User: How does a binder grip a site where arginines and glutamates lie among small hydrophobic patches and exposed backbone? The target is a GntR family regulatory protein from Streptomyces, and the binder is a nanobody.

Target: MVWRAYLVQVIEFAPDRPRWRQVADVIRQRIADGTYQPGTRVPSVVEMLEEFGIATTTGQKVHRGLRSEGLIYTESGMGSFVSRNAAEILKAAARSSDGS

Starting nanobody: QVQLVESGGGLVQPGGSLRLSCAASGFTISEHFMSWVRQAPGEGFEWVSSINALGVILDGDSAKGRFTTSRDDAKNTLYLQMSNLQPEDTGVYYCATDGGPEGPGGFDSWGQGTQVTVSS

This is the structural model for those sequences.
């Protein structure tokens, strides 16, 4: 049996939250701290499988969740990219949790 | 299968109000990034406002203080309440889902638009 030369387990998953949301949290934090800058590519579904050890269907949920938040956009044939408004969205989300 | 149908546009006087609706079918709007964009004759698209799946609302400069974005999840419908309309607000208003205002492809799906005309 041959598998990849290394195991990749970047985060420990909490059992009380869906894994796709926890991976989305990591990507969101990387957007917030500038690791992924506006207009640059975010990890593909395959790259997320390799980095986080999640199934491709789970990675699709991560991308869908980030798109649904407005944090990434997709260009057909080119991949998914950080939205220019991503920092503003993240700041507004923080204010919403305070003001609720 | 995804369909977005805007309605509620029309002719109004300056200072008037309109409520635009965007009825969605083939998907659940509360699971998507939903936006209003507009296009004046001979101009590019202008982002008006958005509501994301978490309910966070973002307003563009043109919307602040005058326009309110909301959605009714039971009716699967996005709304834009516009008040104090001015001639500069004239244009075709589109609802769009997912993606964002910044790229050439912008959004994944668009409606056909509804005309708003503010005549002075």
């Amino acid at each position: 049996m041959v598998w990849r030369a290394y195991l990749v387990q970047v985060i420990e998953f909490a059992p009380d939250r869906p894994r796709w949301r926890q991976v989305a949290d990591v990507i969101r934090q990387r957007i917030a701290d500038g690791t992924y800058q506006p207009g640059t590519r975010v990890p593909s579904v395959v790259e997320m499988l390799e980095e986080f050890g999640i199934a491709t269907t789970t990675g699709q949920k991560v991308h869908r969740g980030l798109r649904s938040e407005g944090l990434i956009y997709t260009e057909s044939g080119m991949g998914s990219f950080v939205s220019r408004n991503a920092a503003e969205i993240l700041k507004a989300a923080a204010r919403s949790s305070d003001g609720s | 299968q995804v369909q977005l149908v805007e309605s509620g546009g029309g002719l109004v006087q300056p200072g008037g109000s309109l409520r635009l609706s965007c009825a969605a079918s083939g998907f659940t709007i509360s699971e998507h990034f939903m936006s209003w964009v507009r296009q004046a004759p001979g101009e590019g698209f202008e982002w008006v406002s958005s509501i994301n799946a978490l309910g966070v609302i973002l307003d563009g400069d043109s919307a602040k203080g005058r326009f309110t974005t909301s959605r009714d999840d039971a009716k699967n419908t996005l709304y834009l309440q516009m008040s104090n309309l001015q001639p500069e607000d004239t244009g075709v208003y589109y609802c769009a889902t997912d993606g964002g205002p910044e790229g050439p492809g912008g959004f994944d799906s668009w409606g056909q638009g509804t005309q708003v005309t503010v005549s002075s």

Advisor: It must cover nonpolar surface while finding partners for the polar groups it takes out of water. The structures and binding effects here all come from computation, not measurement. Numbering is sequential along each chain, with no antibody scheme. Each variant is compared with the working design, the best so far.

User: Take F33L, L54N and P101I. Binder Phe33 lies against target Ser68, Glu69 and Gly70, with a backbone hydrogen bond to Ser68. Leu54 rests on target Glu69, and Pro101 grazes target Asn85. How should this variant rank?

Advisor: About level with the start in predicted binding, so the start stays. Leu33 keeps the backbone bond but loses the Glu69 contact, and Asn54 only brushes that glutamate. This packing appears partly dispensable.

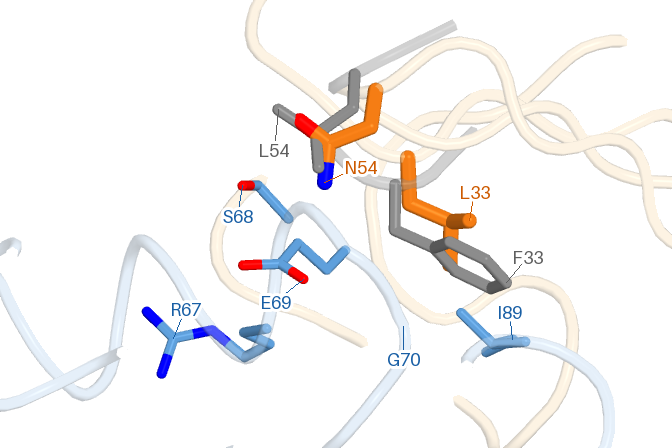
F33L and L54N near target Ser68, Glu69 and Gly70, with old side chains gray, new ones orange and target residues blue. Here and below, any dashes link polar atoms that lie close in one sampled model; only those that persist from model to model count as bonds in the text.

User: L54E alone replaces the leucine resting on target Glu69. Is binding enhanced?

Advisor: No, it is predicted to diminish, and Leu54 stays. The variant has no reliable placement, but repulsion between neighboring carboxylates is a plausible cause.

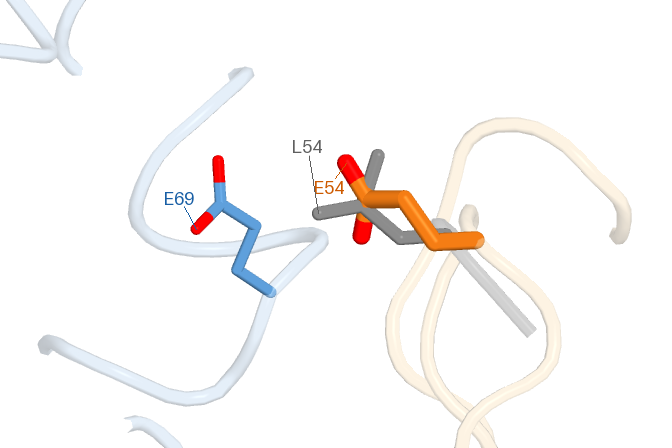
L54E beside target Glu69, overlaid on the earlier design's pose.

User: Consider F33L, V56I and P104W. Phe33 covers target Ser68 through Gly70, Val56 meets target Ala92 and Ala93, and Pro104 skims target Glu75. Is this variant worse?

Advisor: No, it is predicted to bind better and becomes the working design. Leu33 contacts Ser68 and Gly70, here without the backbone bond, Ile56 covers both alanines, and Trp104 finds no lasting partner. Isoleucine's extra carbon may suit the alanine patch, but no swap can be credited individually.

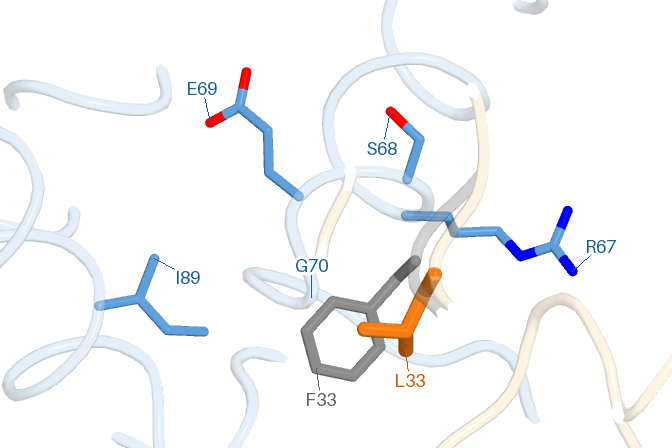
F33L beside target Ser68, Glu69 and Gly70.

User: Binder Asn52 hydrogen-bonds to the backbone of target Glu69. Glu102 touches target Tyr73 and holds target Arg84 by its backbone and a salt bridge, while Asp108 grazes target Arg67. Classify the N52K, E102R, D108Y variant.

Advisor: Strongly affinity-reducing, by prediction, with no dependable pose. Arg102 would probably repel Arg84, and Lys52 may be too long to preserve the backbone bond.

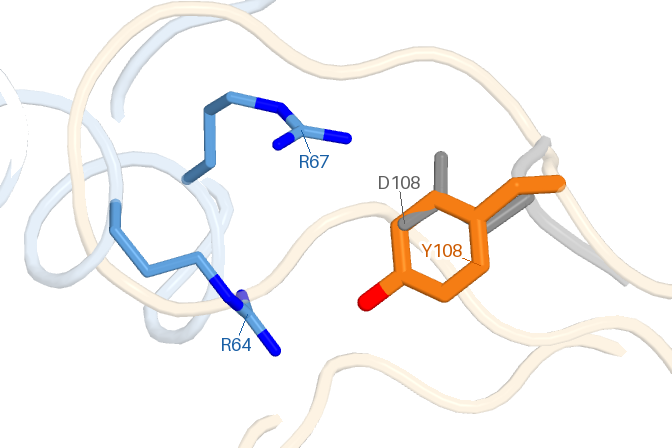
D108Y near target Arg64 and Arg67, overlaid on the earlier pose.

User: D98S, P101Q and G103I change residues with only faint contacts: Asp98 to target Arg67, Pro101 to target Asn85, and Gly103 to target Tyr73 and Glu75. Where does this variant rank?

Advisor: Far below the working design in modelled binding, and its placement is uncertain. Those faint contacts do not explain the drop. Replacing a proline and a glycine may reshape the binder's CDR3 loop.

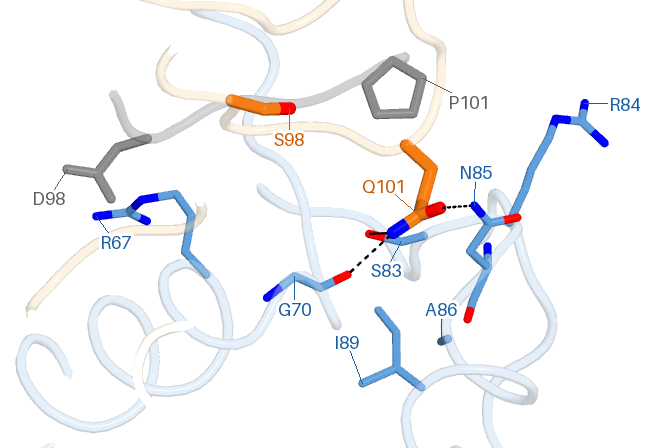
P101Q and D98S with target Arg67, Arg84 and Asn85.

User: Binder His32, in CDR1, just reaches target Arg64 and Ser68. Does H32Y enhance binding?

Advisor: Yes, predicted binding improves, and the swap is carried forward. Tyr32 lies against Arg64, probably because the larger ring offers more surface to arginine's long chain and flat charged end.

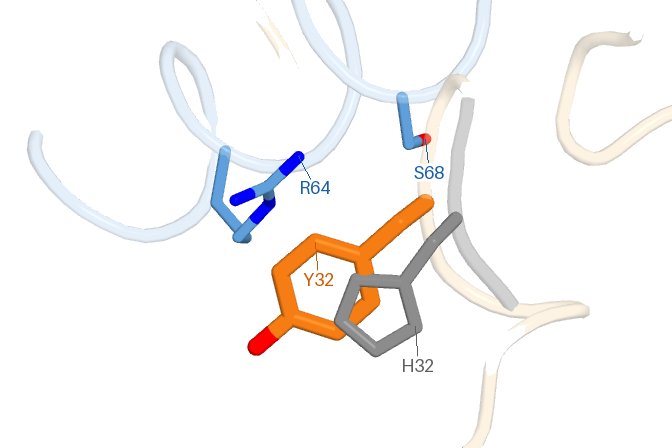
H32Y near target Arg64 and Ser68.

User: Y32N puts asparagine in place of that tyrosine on target Arg64. Is it worse at binding?

Advisor: Yes, it is computed to be worse, so Tyr32 stays. Asn32 merely brushes target Ser68, and binder Asp98 loses a salt bridge with Arg64. The ring may help position the arginine for that pairing.

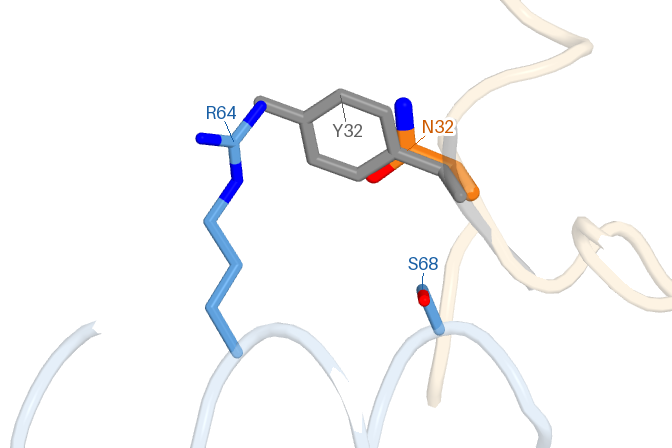
Y32N near target Arg64 and Ser68.

User: Binder Gly103, Gly106 and Phe107 have no persistent target contacts. Is the G103E, G106A, F107Y variant affinity-enhancing, affinity-reducing or neutral?

Advisor: Strongly affinity-enhancing in the predictions, and all three swaps join the working design. Glu103 rests on target Tyr73, hydrogen-bonds to target Ser83 and the Arg84 backbone, and forms a salt bridge with Arg84. Binder Glu102 regains its own bridge to that arginine. Ala106 also meets Tyr73, while Tyr107 remains unengaged. The polar network is a likely contributor, though the swaps are not separated.

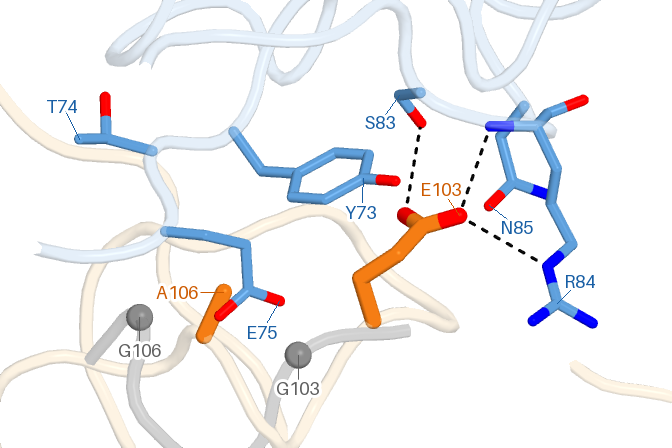
G103E and G106A with target Tyr73, Ser83 and Arg84.

User: Take I29L, E102D and W104I. Binder Ile29 and Trp104 lack stable contacts, while Glu102 pairs with target Arg84 and hydrogen-bonds to target Asn85. How does this rank?

Advisor: Level in expected binding, so the working design stands. Asp102 keeps the salt bridge and makes backbone hydrogen bonds with both residues. Leu29 and Ile104 stay unengaged, while binder Leu58 gains contact with Asn85 and Pro101 with target Ile89. Charge may matter more than length at position 102.

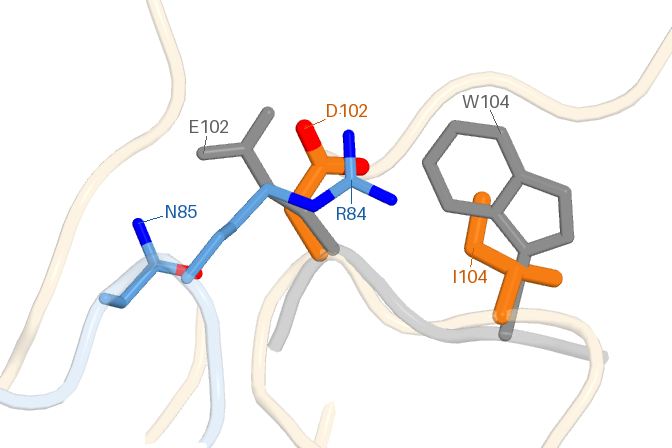
E102D and W104I with target Arg84 and Asn85.

User: Binder Asn52 bonds to the target's Glu69 backbone, Leu58 sits on target Glu88 and Ile89, and Pro101 now rests on target Asn85. Do N52D, L58T and P101L together enhance binding?

Advisor: No, predicted binding falls sharply, leaving no trustworthy pose. Aspartate lacks asparagine's hydrogen-bond donor and brings negative charge toward Glu69, while threonine offers less nonpolar surface. Either could contribute, as could losing the proline.

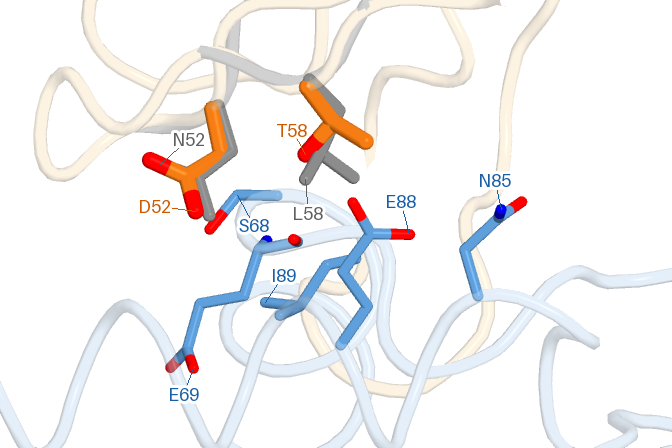
N52D and L58T near target Glu69, Glu88 and Ile89, overlaid on the earlier pose.

User: Consider L58M, G99N and G100N. Leu58 contacts target Glu88 and Ile89, Gly99 skims target Ile72 and Tyr73, and Gly100 skims target Tyr73 and Ser83. Is this worse?

Advisor: Yes, far worse by prediction, and its contacts are unresolved. The glycines may permit a turn or close approach that side chains obstruct, and methionine may fit differently from leucine.

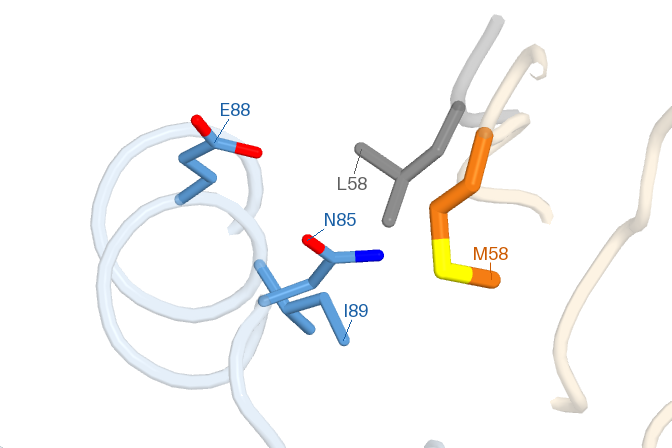
L58M near target Asn85, Glu88 and Ile89.

User: Binder Glu31 grazes target Arg64 and Ser68. Leu33 touches target Gly70 and again shares a backbone bond with Ser68, while Asp98 pairs with Arg64. Classify E31D, L33T and D98H together.

Advisor: Predicted to be strongly affinity-reducing, with no settled placement. Histidine removes the salt bridge's negative charge, and threonine, branched close to the backbone, might disturb the Ser68 bond.

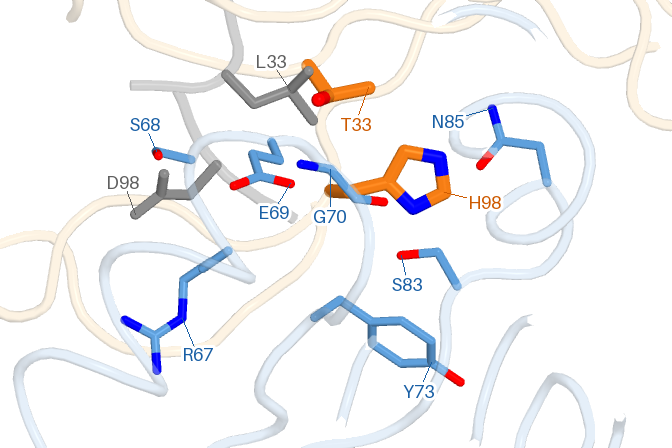
L33T and D98H with target Arg67, Ser68 and Gly70.

User: E31Q, L58F and G99S alter Glu31 near target Arg64 and Ser68, Leu58 on target Glu88 and Ile89, and Gly99 near target Ile72 and Tyr73. Where does the variant rank?

Advisor: Far below the working design in computed binding. Without a credible pose, crowding by Phe58 or Ser99 is only a possibility.

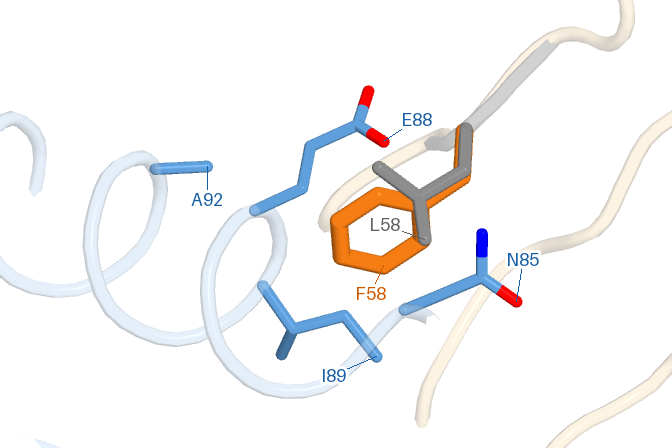
L58F near target Glu88 and Ile89, overlaid on the earlier pose.

User: L58A alone shortens the side chain lying on target Glu88 and Ile89. Is binding enhanced?

Advisor: No, it is predicted to be greatly diminished, and no clear pose emerges. This isolates position 58: a methyl group probably cannot cover Ile89 and the nonpolar stem of Glu88 as leucine does.

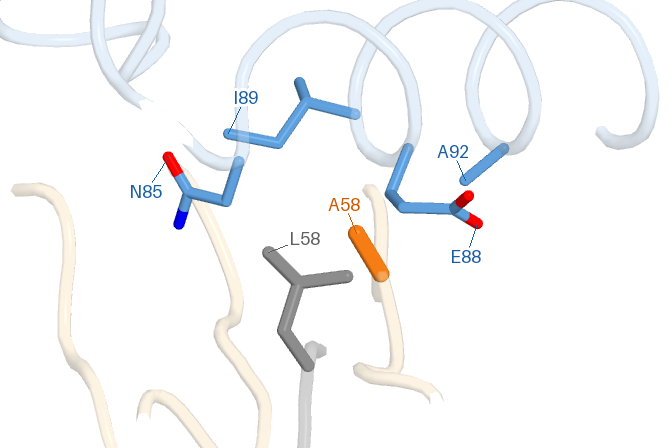
L58A near target Glu88, Ile89 and Ala92.

User: Binder Leu33 meets target Ser68 and Gly70, Leu54 meets target Glu69, and Leu58 meets target Glu88 and Ile89. Is the L33V, L54R, L58F variant worse?

Advisor: Yes, modelled binding is much worse, with the geometry uncertain. Arg54 could in principle attract Glu69, but any such benefit seems outweighed by reshaping three leucine contacts.

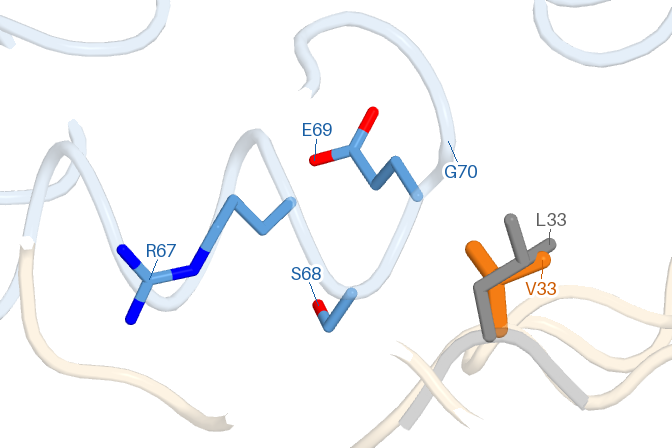
L33V near target Ser68 and Gly70, overlaid on the earlier pose.

User: Binder Gly99 lightly touches target Ile72 and Tyr73. How would you classify G99Y?

Advisor: As strongly affinity-reducing in the predictions, without a reliable pose. Tyrosine may not fit, or the loop may need backbone angles that favor glycine. Both readings agree with the variants containing Asn99 and Ser99.

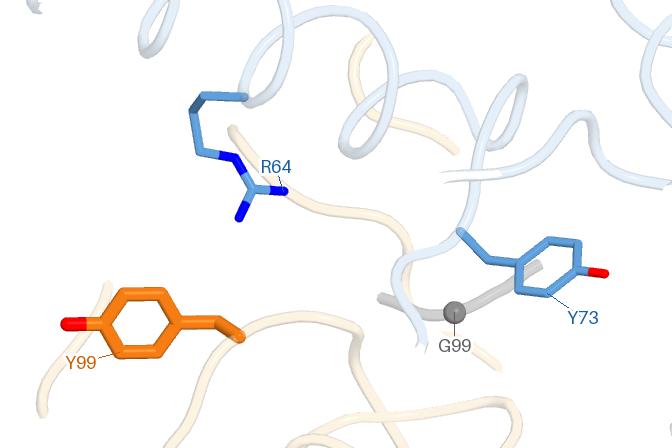
G99Y with target Arg64 and Tyr73, overlaid on the earlier pose.

User: Which design is best overall?

Advisor: The one carrying H32Y, F33L, V56I, G103E, P104W, G106A and F107Y. It is predicted to bind far better than the start, with a confidently modelled interface.

Final nanobody: QVQLVESGGGLVQPGGSLRLSCAASGFTISEYLMSWVRQAPGEGFEWVSSINALGIILDGDSAKGRFTTSRDDAKNTLYLQMSNLQPEDTGVYYCATDGGPEEWGAYDSWGQGTQVTVSS

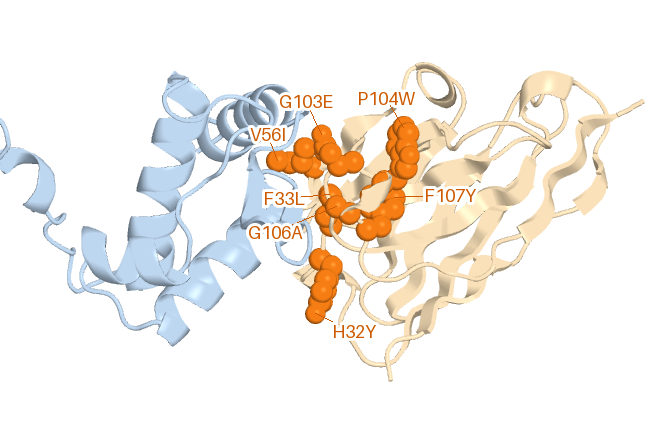
The final complex, with the target pale blue, the binder pale orange and side chains that differ from the start as orange spheres.

User: What does this target want from a binder?

Advisor: The predictions favor acidic CDR3 residues facing the target's arginines: Asp98 for Arg64, and Glu103 plus glutamate or aspartate at 102 for Arg84. They also favor the binder's Tyr32 ring against Arg64.

Aliphatic side chains supply much of the remaining contact: Leu58 on target Glu88 and Ile89, Ile56 on target Ala92 and Ala93, Leu33 on target Gly70, and Ala106 on target Tyr73. Binder Leu33 and Ala53 bond to the target's backbone at Ser68, and Asn52 does so at Glu69.

The clearest things to avoid in the binder, each from a single swap, are alanine at 58, a bulky replacement for Gly99, glutamate at 54 and asparagine at 32. Charge at 52, arginine at 102 and loss of the acid at 98 also look unfavorable, though that evidence comes only from combined swaps.